Substitutions in a nanobody directed at immunity protein Imm1

The target was immunity protein Imm1, or possibly one domain of it. Its binding site lay mostly on strands and neighbouring loops, with hydrophobic patches set among charged and polar residues.

Target sequence: MDVLWSATDLESGRSSAIERHSGIEELADHFTALRSRGRGYVEVRRPGSEFPLLTLGFQDNHAVIHVFGDAERSSLLIGDGTAASDASVHVPIMDDLVVFSGDLALDVDRAWITVHHFIRTGRPAELGEWREL

Starting nanobody (VHH) sequence: QVQLVETGGGLVQAGGSLRLSCAASGNLRNILMMGWFRQAPGKQRELVAAIYFEGVTEYADSVKGRFTISRDNTKGSVYLQMNSLKPEDTAVYYCAAQVFRPRRYKEDYWGRGTQVTVSS

Co-folded model of the target and the binder:
């Protein structure tokens, strides 16, 4: 199961412009390493299509997911209730921590499962409800 | 073709107030944050105030309690109410927008700035 992806670089800690083409296992290993460091940002898409493109940003146990249907439009996945709706969560978008409401936060391990499902099926609509950004 | 345009700068005596406005000339989508930065001569540009997609605000410590950022979603405008102004607030104030796009399409938007001068 092939994926195109870019992510926070493990050595520098900065978002990498380099897109990799690999099996999902390499991405999963990279994500596990980012998890052990406590924060990261990942973009994924399926081979043969520039879009949809899914992003996952996380800090500690909270993640936020976007989908891009094109370069200019994105939607946020509605969270799973892991954080209170009146809380603020901070996650990296590339190199910048960005603030989101808690109702957009997912548990980071569930967020990874969501990304895996997207890579397998290519169908963002199956992941949950979306709020247009 | 989107441009950010600041208005409302000028000269004011210490203790006075100013209201800065920022309007986008085009259609910005996927806005993660809009904010105000300032740069005094010989200093680095610093964040003054930010408002995020969900309405959460952040302020530099030096302006907390004196400055208020707000957004009019109907007009797509961002404002900075500046009260109890001090001479150290003298700077060029820039509006900025952080627009979210995939890594290879990343683009930030900046206004040209408006001068604020606070006299003693």
């Amino acid at each position: 199961m092939d994926v195109l992806w870019s992510a926070t670089d493990l050595e520098s800690g900065r978002s990498s412009a380099i897109e990799r083409h690999s099996g999902i296992e390499e991405l999963a290993d990279h994500f596990t390493a980012l998890r052990s460091r406590g924060r990261g940002y990942v973009e994924v898409r399926r081979p043969g299509s520039e879009f949809p493109l899914l992003t996952l940003g996380f800090q500690d146990n909270h993640a936020v997911i976007h989908v891009f249907g094109d370069a200019e439009r994105s939607s946020l996945l509605i969270g799973d209730g892991t954080a209170a709706s009146d809380a603020s969560v901070h996650v990296p978008i590339m190199d910048d921590l960005v603030v989101f409401s808690g109702d957009l936060a997912l548990d980071v391990d569930r967020a990874w499962i969501t990304v895996h499902h997207f890579i397998r099926t290519g169908r963002p609509a199956e992941l949950g409800e979306w709020r247009e950004l | 073709q989107v441009q950010l345009v600041e208005t409302g700068g000028g000269l004011v005596q210490a203790g006075g107030s100013l209201r800065l406005s920022c309007a986008a000339s085009g259609n910005l989508r996927n806005i993660l944050m809009m904010g105000w930065f300032r740069q005094a001569p010989g200093k680095q540009r610093e964040l003054v105030a930010a408002i995020y997609f969900e309405g959460v605000t952040e302020y530099a410590d030096s302006v907390k309690g004196r400055f208020t950022i707000s957004r009019d979603n109907t007009k797509g405008s961002v404002y900075l109410q500046m009260n109890s102004l001090k001479p150290e607030d003298t700077a060029v104030y820039y509006c900025a927008a952080q627009v979210f796009r995939p890594r290879r399409y990343k683009e930030d938007y900046w206004g040209r700035g408006t001068q604020v001068t606070v006299s003693s």

All structures and binding outcomes described here were computed rather than measured. Numbering is sequential along each chain and follows no antibody scheme.

The starting binder used all three complementarity-determining loops (CDRs). Its Asn30 in CDR1 hydrogen-bonded to target Glu72 and Ser74, its Phe53 in CDR2 lay against target Leu76, Arg131 and Leu133, and its Phe100 in CDR3 sat among target Tyr41, Thr55, His66, Phe68 and Ile93. Each variant was made from and compared with the best design up to that point, called the template. All substitutions were in the binder.

Benchmarked against the starting design, the variant with Tyr52→Val and Phe53→Trp in CDR2 and Phe100→Asn in CDR3 ranked lower for predicted binding. It could not be placed reliably on the target, so its contacts were unknown. Binder Tyr52 had covered target Val98 and Val99, and removing both this ring and that of binder Phe100 plausibly cost hydrophobic contact, although the substitutions were not separated.

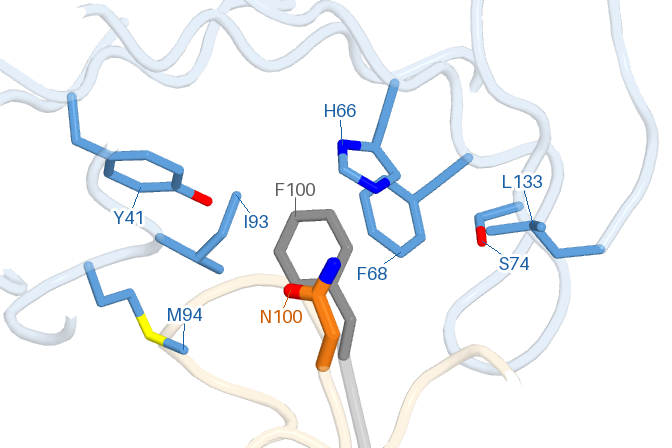
Binder Phe100→Asn is shown with the old side chain in gray, the new one in orange and target residues, including Tyr41, His66, Phe68 and Ile93, in blue. Each close-up shows one of several predicted models, with close polar atoms joined by dashes; a bond that most other predictions lack is treated as absent in the text.

The Lys106→Leu variant in CDR3 was predicted to bind far more tightly than the template and replaced it. Lysine had rested on target Met94, whereas leucine lay against target Ile93 and Asp96, and binder Asn27 gained a hydrogen bond to target Glu72. A branched nonpolar side chain probably suited the surface around Ile93 better than a flexible, charged one.

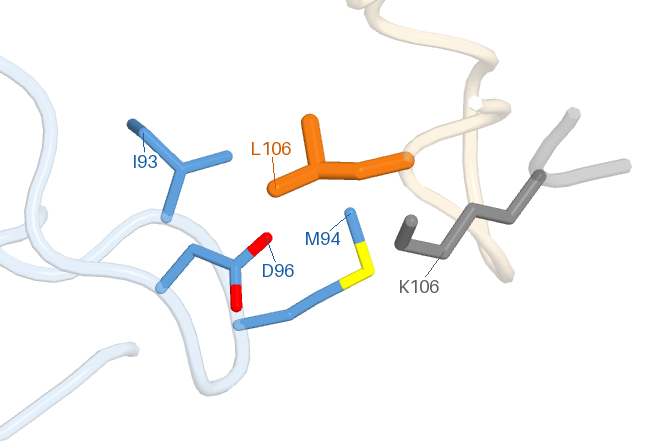
Binder Lys106→Leu is shown beside target Ile93, Met94 and Asp96, with the old binder superposed on the new pose.

Predicted binding after Phe53→Ile in CDR2 with Arg103→Gly and Leu106→Tyr in CDR3 was far worse than that of the template. Binder Phe53 had contacted target Leu76, Leu104, Arg131 and Leu133, and binder Arg103 had formed a salt bridge with target Glu19. No dependable complex emerged, and disruption of either interaction, or of the leucine contact with target Ile93, could have contributed.

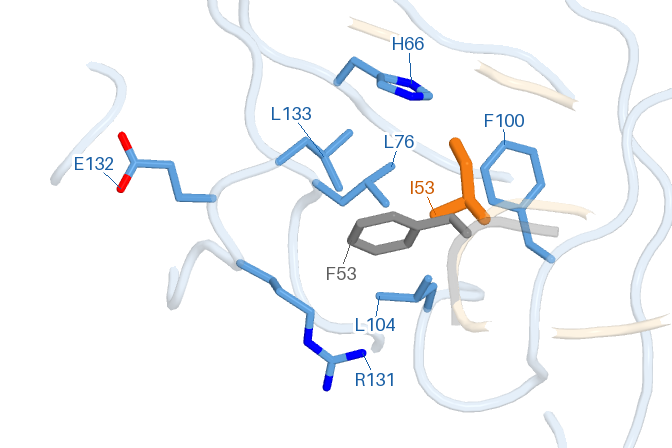
Binder Phe53→Ile is shown with target Leu76, Leu104, Arg131 and Leu133.

Together, Arg29→Tyr in CDR1, Val56→Leu in CDR2 and Leu106→Met in CDR3 lowered computed binding. Binder Tyr29 replaced a like-charge approach to target Arg73 with a hydrogen bond, which appeared favorable. However, binder Leu56 exchanged contact with target Val99 for target Ser88 and Phe100, and binder Met106 kept target Ile93 but lost Asp96. These shifts may have outweighed the new bond.

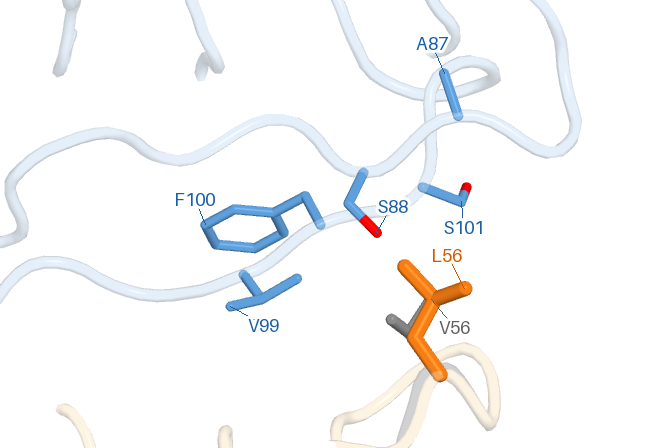
Binder Val56→Leu is shown with target Ser88, Val99, Phe100 and Ser101.

Relative to the template, Val56→Gly in CDR2 with Gln98→Phe and Arg101→Ser in CDR3 made the nanobody a far poorer predicted binder. Its bound arrangement was uncertain. Glycine removed a side chain that had met target Val99 and Ser101, and phenylalanine could not reproduce the glutamine hydrogen bond to target Asp96. Binder Arg101 had only grazed the target.

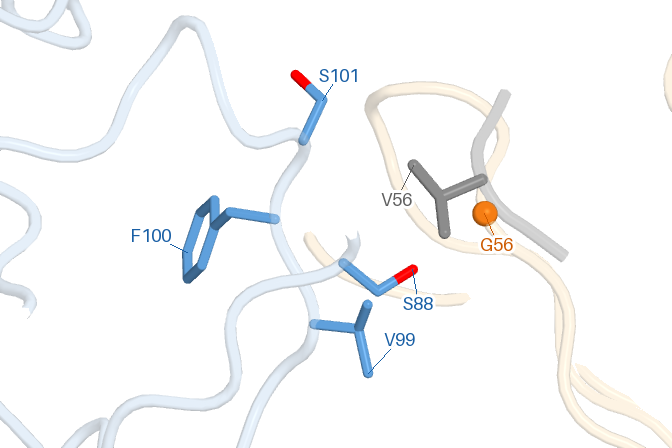
Binder Val56→Gly is shown near target Val99, Phe100 and Ser101.

Compared with the template, the variant carrying Phe53→Ala and Val56→Gln in CDR2 and Pro102→Arg in CDR3 ranked far lower for predicted binding. It yielded no trustworthy model of the complex. Alanine presumably left the patch around target Leu76 uncovered, while arginine brought bulk and charge to a position that had faced hydrophobic target Leu53 and Phe68.

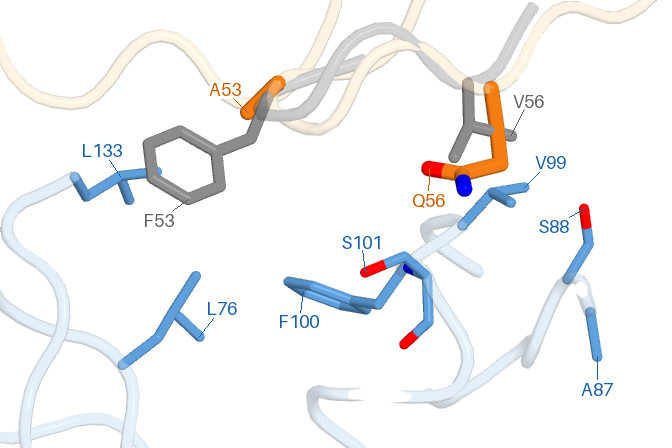
Binder Val56→Gln and Phe53→Ala are shown with target Leu76, Val99, Ser101 and Leu133.

The variant with Arg29→Tyr in CDR1 and Arg101→Ser and Arg104→Tyr in CDR3 was expected to bind far less tightly than the template. Binder Arg29 had sat near the like charge of target Arg73, and the other two arginines had made only marginal contact. The variant could not be positioned with confidence, and the old contacts did not explain the loss.

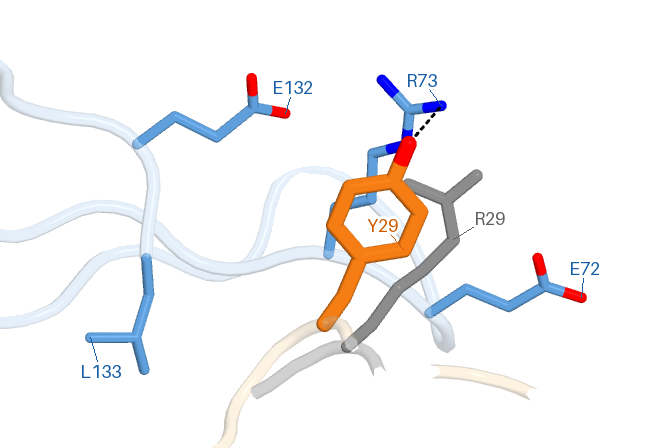
Binder Arg29→Tyr is shown with target Glu72, Arg73, Glu132 and Leu133.

Modelled binding after Ile31→Val in CDR1, Val56→Pro in CDR2 and Arg104→Gly in CDR3 was far better than that of the template, and all three substitutions were carried forward. Proline kept the contacts with target Val99 and Ser101, while binder positions 31 and 104 remained peripheral. Binder Pro102 gained contact with target Ala71, but hydrogen bonds from binder Asn27 and Glu54 were lost. The contacts did not account for so large a gain, which may have reflected the effects of proline and glycine on loop shape.

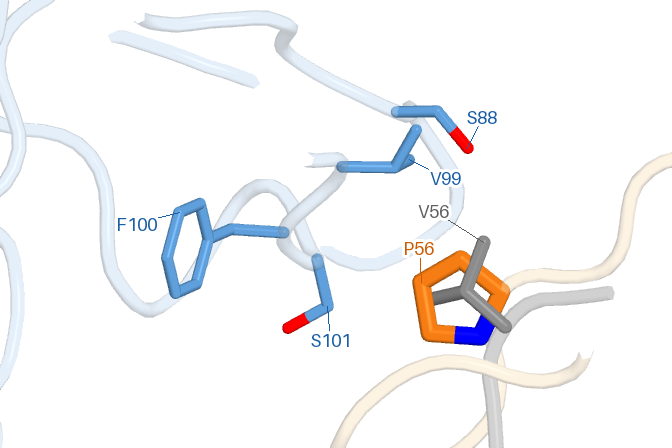
Binder Val56→Pro is shown with target Ser88, Val99, Phe100 and Ser101.

In combination, Val31→Ile in CDR1, Tyr52→Arg in CDR2 and Tyr105→Gly in CDR3 sharply lowered predicted binding. Binder Arg52 reached target Val99 but not Val98, and binder Leu32 lost its contacts with target Ile93, Val98 and Phe100. Binder positions 31 and 105 had little contact before or after, which pointed tentatively to a poor match between arginine and this hydrophobic strand surface.

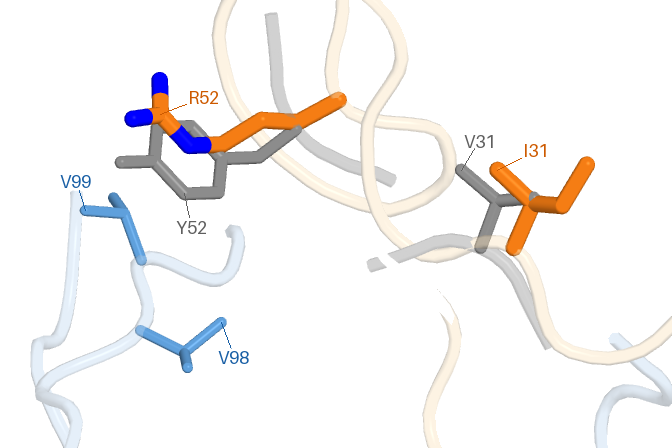
Binder Tyr52→Arg and Val31→Ile are shown with target Val98 and Val99.

Relative to the template, Pro56→Ile in CDR2 gave a poorer predicted binder. Isoleucine retained target Val99 and Ser101 and also reached Ser88. Because the added contact brought no benefit, proline may have mattered through its compact shape or its restraint of the backbone.

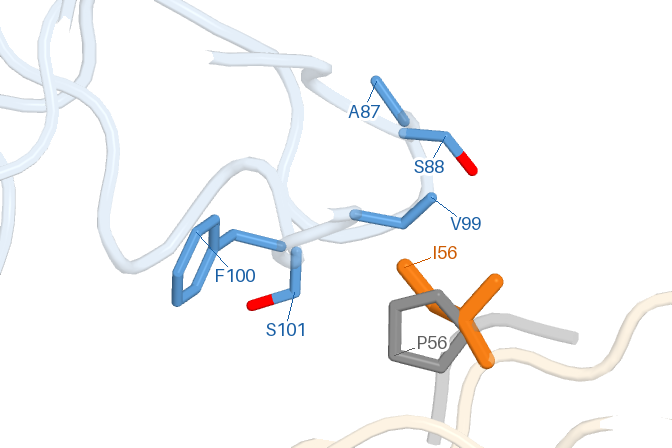
Binder Pro56→Ile is shown beside target Ser88, Val99 and Ser101.

Benchmarked against the template, the variant with Val31→Leu in CDR1, Phe53→Asp in CDR2 and Gly104→Arg in CDR3 ranked far lower for computed binding. Aspartate gave up the ring's contacts with target Leu76, Leu104 and Arg131 and only brushed Leu133. The other two positions stayed marginal, so the small charged residue on a leucine-rich patch was the likeliest cause.

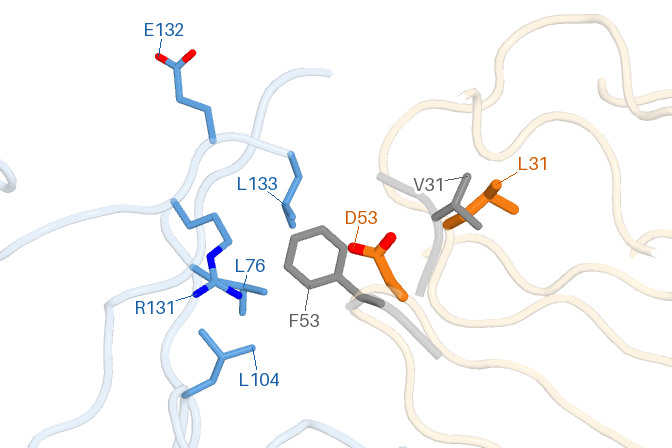
Binder Phe53→Asp and Val31→Leu are shown with target Leu76, Leu104, Arg131 and Leu133.

The variant combining Arg29→Lys and Asn30→Ile in CDR1 with Leu106→Ile in CDR3 was predicted to bind far less tightly than the template. Binder Asn30 had hydrogen-bonded to the backbone of target Glu72 and Ser74 and to the Ser74 side chain. Isoleucine lay against the same stretch without those bonds, a probable source of the loss. Binder Lys29 made little contact, and binder Ile106 retained target Ile93 and Asp96 while adding Met94.

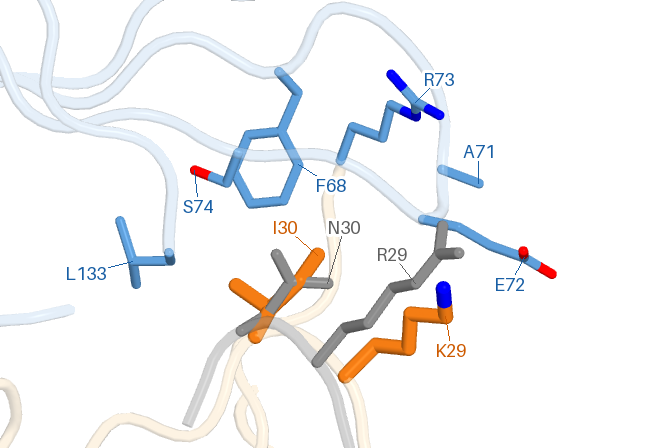
Binder Asn30→Ile and Arg29→Lys are shown with target Phe68, Glu72, Arg73 and Ser74.

Computed binding after Leu32→Pro in CDR1 was worse than that of the template. Leucine had spanned target Ile93, Val98, Phe100 and Leu133, whereas proline reached only Val98. Hydrogen bonds from binder Glu58 to target His90 and from binder Gln98 to target Asp96 also disappeared, suggesting that the leucine helped seat the neighbouring interface.

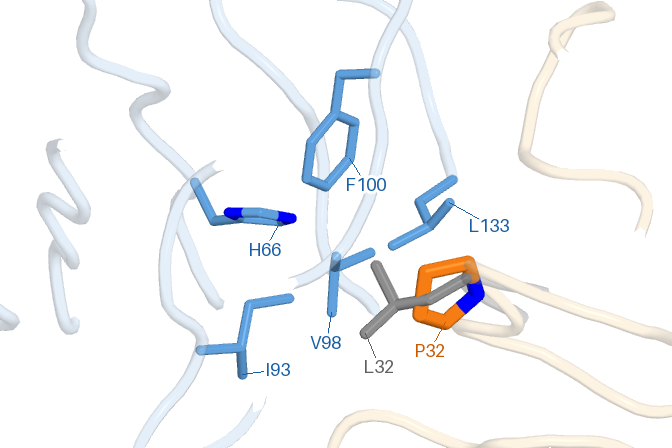
Binder Leu32→Pro is shown with target Ile93, Val98, Phe100 and Leu133.

On its own, Glu54→Tyr in CDR2 greatly lowered predicted binding. The salt bridge to target Arg131 was lost. Tyrosine gained contact with target Leu76, Phe100 and Leu133 and a backbone hydrogen bond to target Ser101, but binder Phe53 lost target Leu76 and Leu104. The new ring thus appeared to compete with its neighbour as well as removing a charge pair.

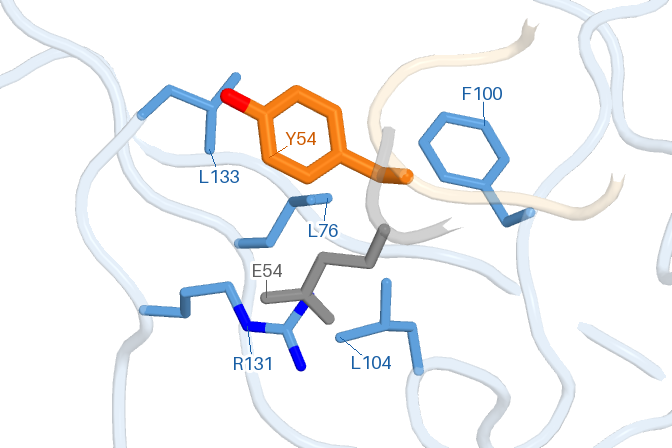
Binder Glu54→Tyr is shown with target Leu76, Phe100, Leu104, Arg131 and Leu133.

Relative to the template, Asn30→His in CDR1 made the nanobody a poorer predicted binder. Histidine kept hydrogen bonds to the target Glu72 backbone and Ser74 side chain but lost the bond to the Ser74 backbone. The smaller amide of asparagine probably matched the spacing of these groups better.

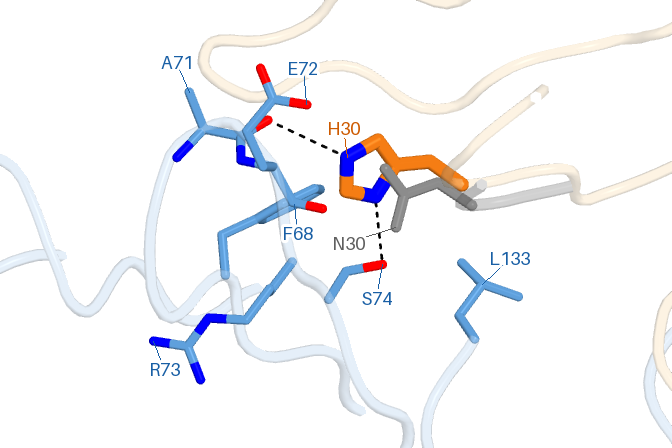
Binder Asn30→His is shown with target Glu72, Arg73 and Ser74.

Against the template, the Leu32→Tyr variant in CDR1 ranked far lower for predicted binding. Tyrosine kept the leucine's partners and added a hydrogen bond to target His66. However, binder Tyr52 lost target Val98, binder Gln98 lost its bond to target Asp96, and binder Phe100 lost target Met94. The larger ring may have pushed these surrounding contacts apart.

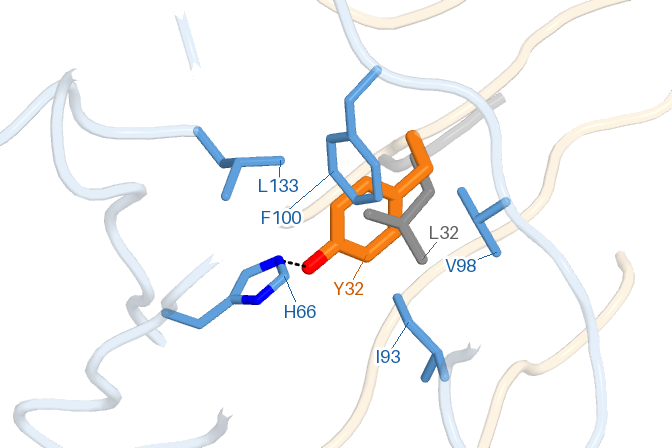
Binder Leu32→Tyr is shown with target His66, Ile93, Val98, Phe100 and Leu133.

The variant with Val31→Ile in CDR1 and Gly104→Asn and Tyr105→Arg in CDR3 was predicted to bind more tightly than the template and replaced it. Where glycine had scarcely reached target Met94, binder Asn104 hydrogen-bonded to target Ser6 and Glu43 and rested on Ala17. Binder Arg103 gained a backbone hydrogen bond to target Glu43, and binder Arg29 a salt bridge with target Glu132. Binder positions 31 and 105 remained peripheral, so the asparagine amide was the likeliest contributor, although it was not tested alone.

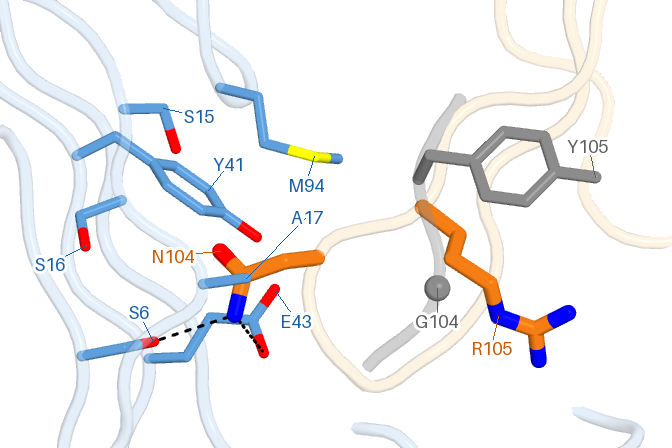
Binder Gly104→Asn and Tyr105→Arg are shown with target Ser6, Ala17, Glu43 and Met94, with the old binder superposed on the new pose.

Predicted binding after Pro102→Thr in CDR3 was worse than that of the template. Proline had lain against target Phe51 and Phe68, whereas threonine met only Phe68, and binder Phe100 lost contact with target Tyr41. The nonpolar proline ring probably suited this aromatic surface and helped hold the loop in shape.

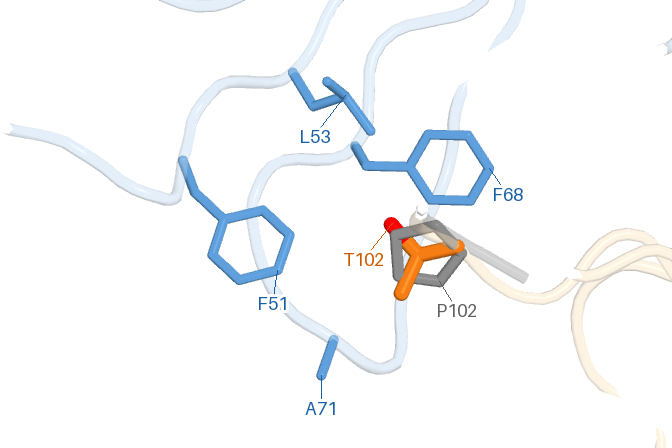
Binder Pro102→Thr is shown with target Phe51, Leu53, Phe68 and Ala71.

The best design overall carried Val56→Pro, Arg104→Asn, Tyr105→Arg and Lys106→Leu, with position 31 restored to isoleucine. It ranked far above the starting design for predicted binding, and its interface was modelled with confidence.

Final sequence: QVQLVETGGGLVQAGGSLRLSCAASGNLRNILMMGWFRQAPGKQRELVAAIYFEGPTEYADSVKGRFTISRDNTKGSVYLQMNSLKPEDTAVYYCAAQVFRPRNRLEDYWGRGTQVTVSS

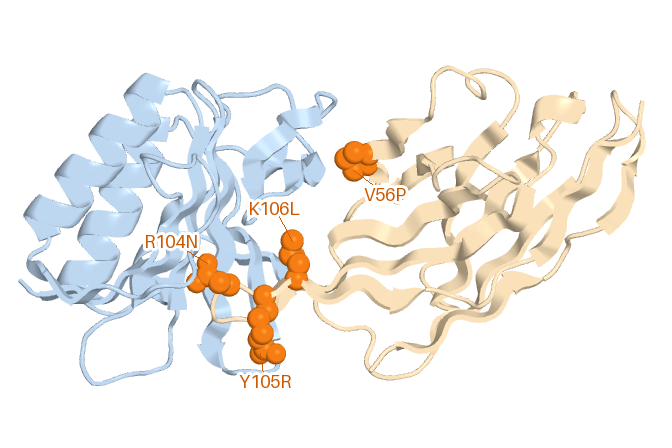
The final complex is shown with the target in pale blue, the binder in pale orange and the side chains that differ from the start as orange spheres.

Overall, the predictions favored a binder that covered the target's hydrophobic patches with closely fitting side chains. Single substitutions supported binder Leu106 against target Ile93, binder Leu32 against target Val98 and Phe100, binder Pro56 against target Val99, and binder Pro102 against target Phe51 and Phe68. The binder's aromatic Tyr52, Phe53 and Phe100 also carried much of the modelled interface, although they were changed only in combination with other residues.

Among polar residues, the predictions favored binder Asn30 for hydrogen bonds to target Glu72 and Ser74 and an acidic side chain at binder position 54 opposite target Arg131. Less direct evidence favored the amides of binder Gln98 at target Asp96 and binder Asn104 at target Ser6 and Glu43. The predictions argued against replacing the aromatic anchors with small or charged residues, removing either proline, or placing a bulky tyrosine at binder position 32 or 54, where added contacts came at the expense of neighbouring ones.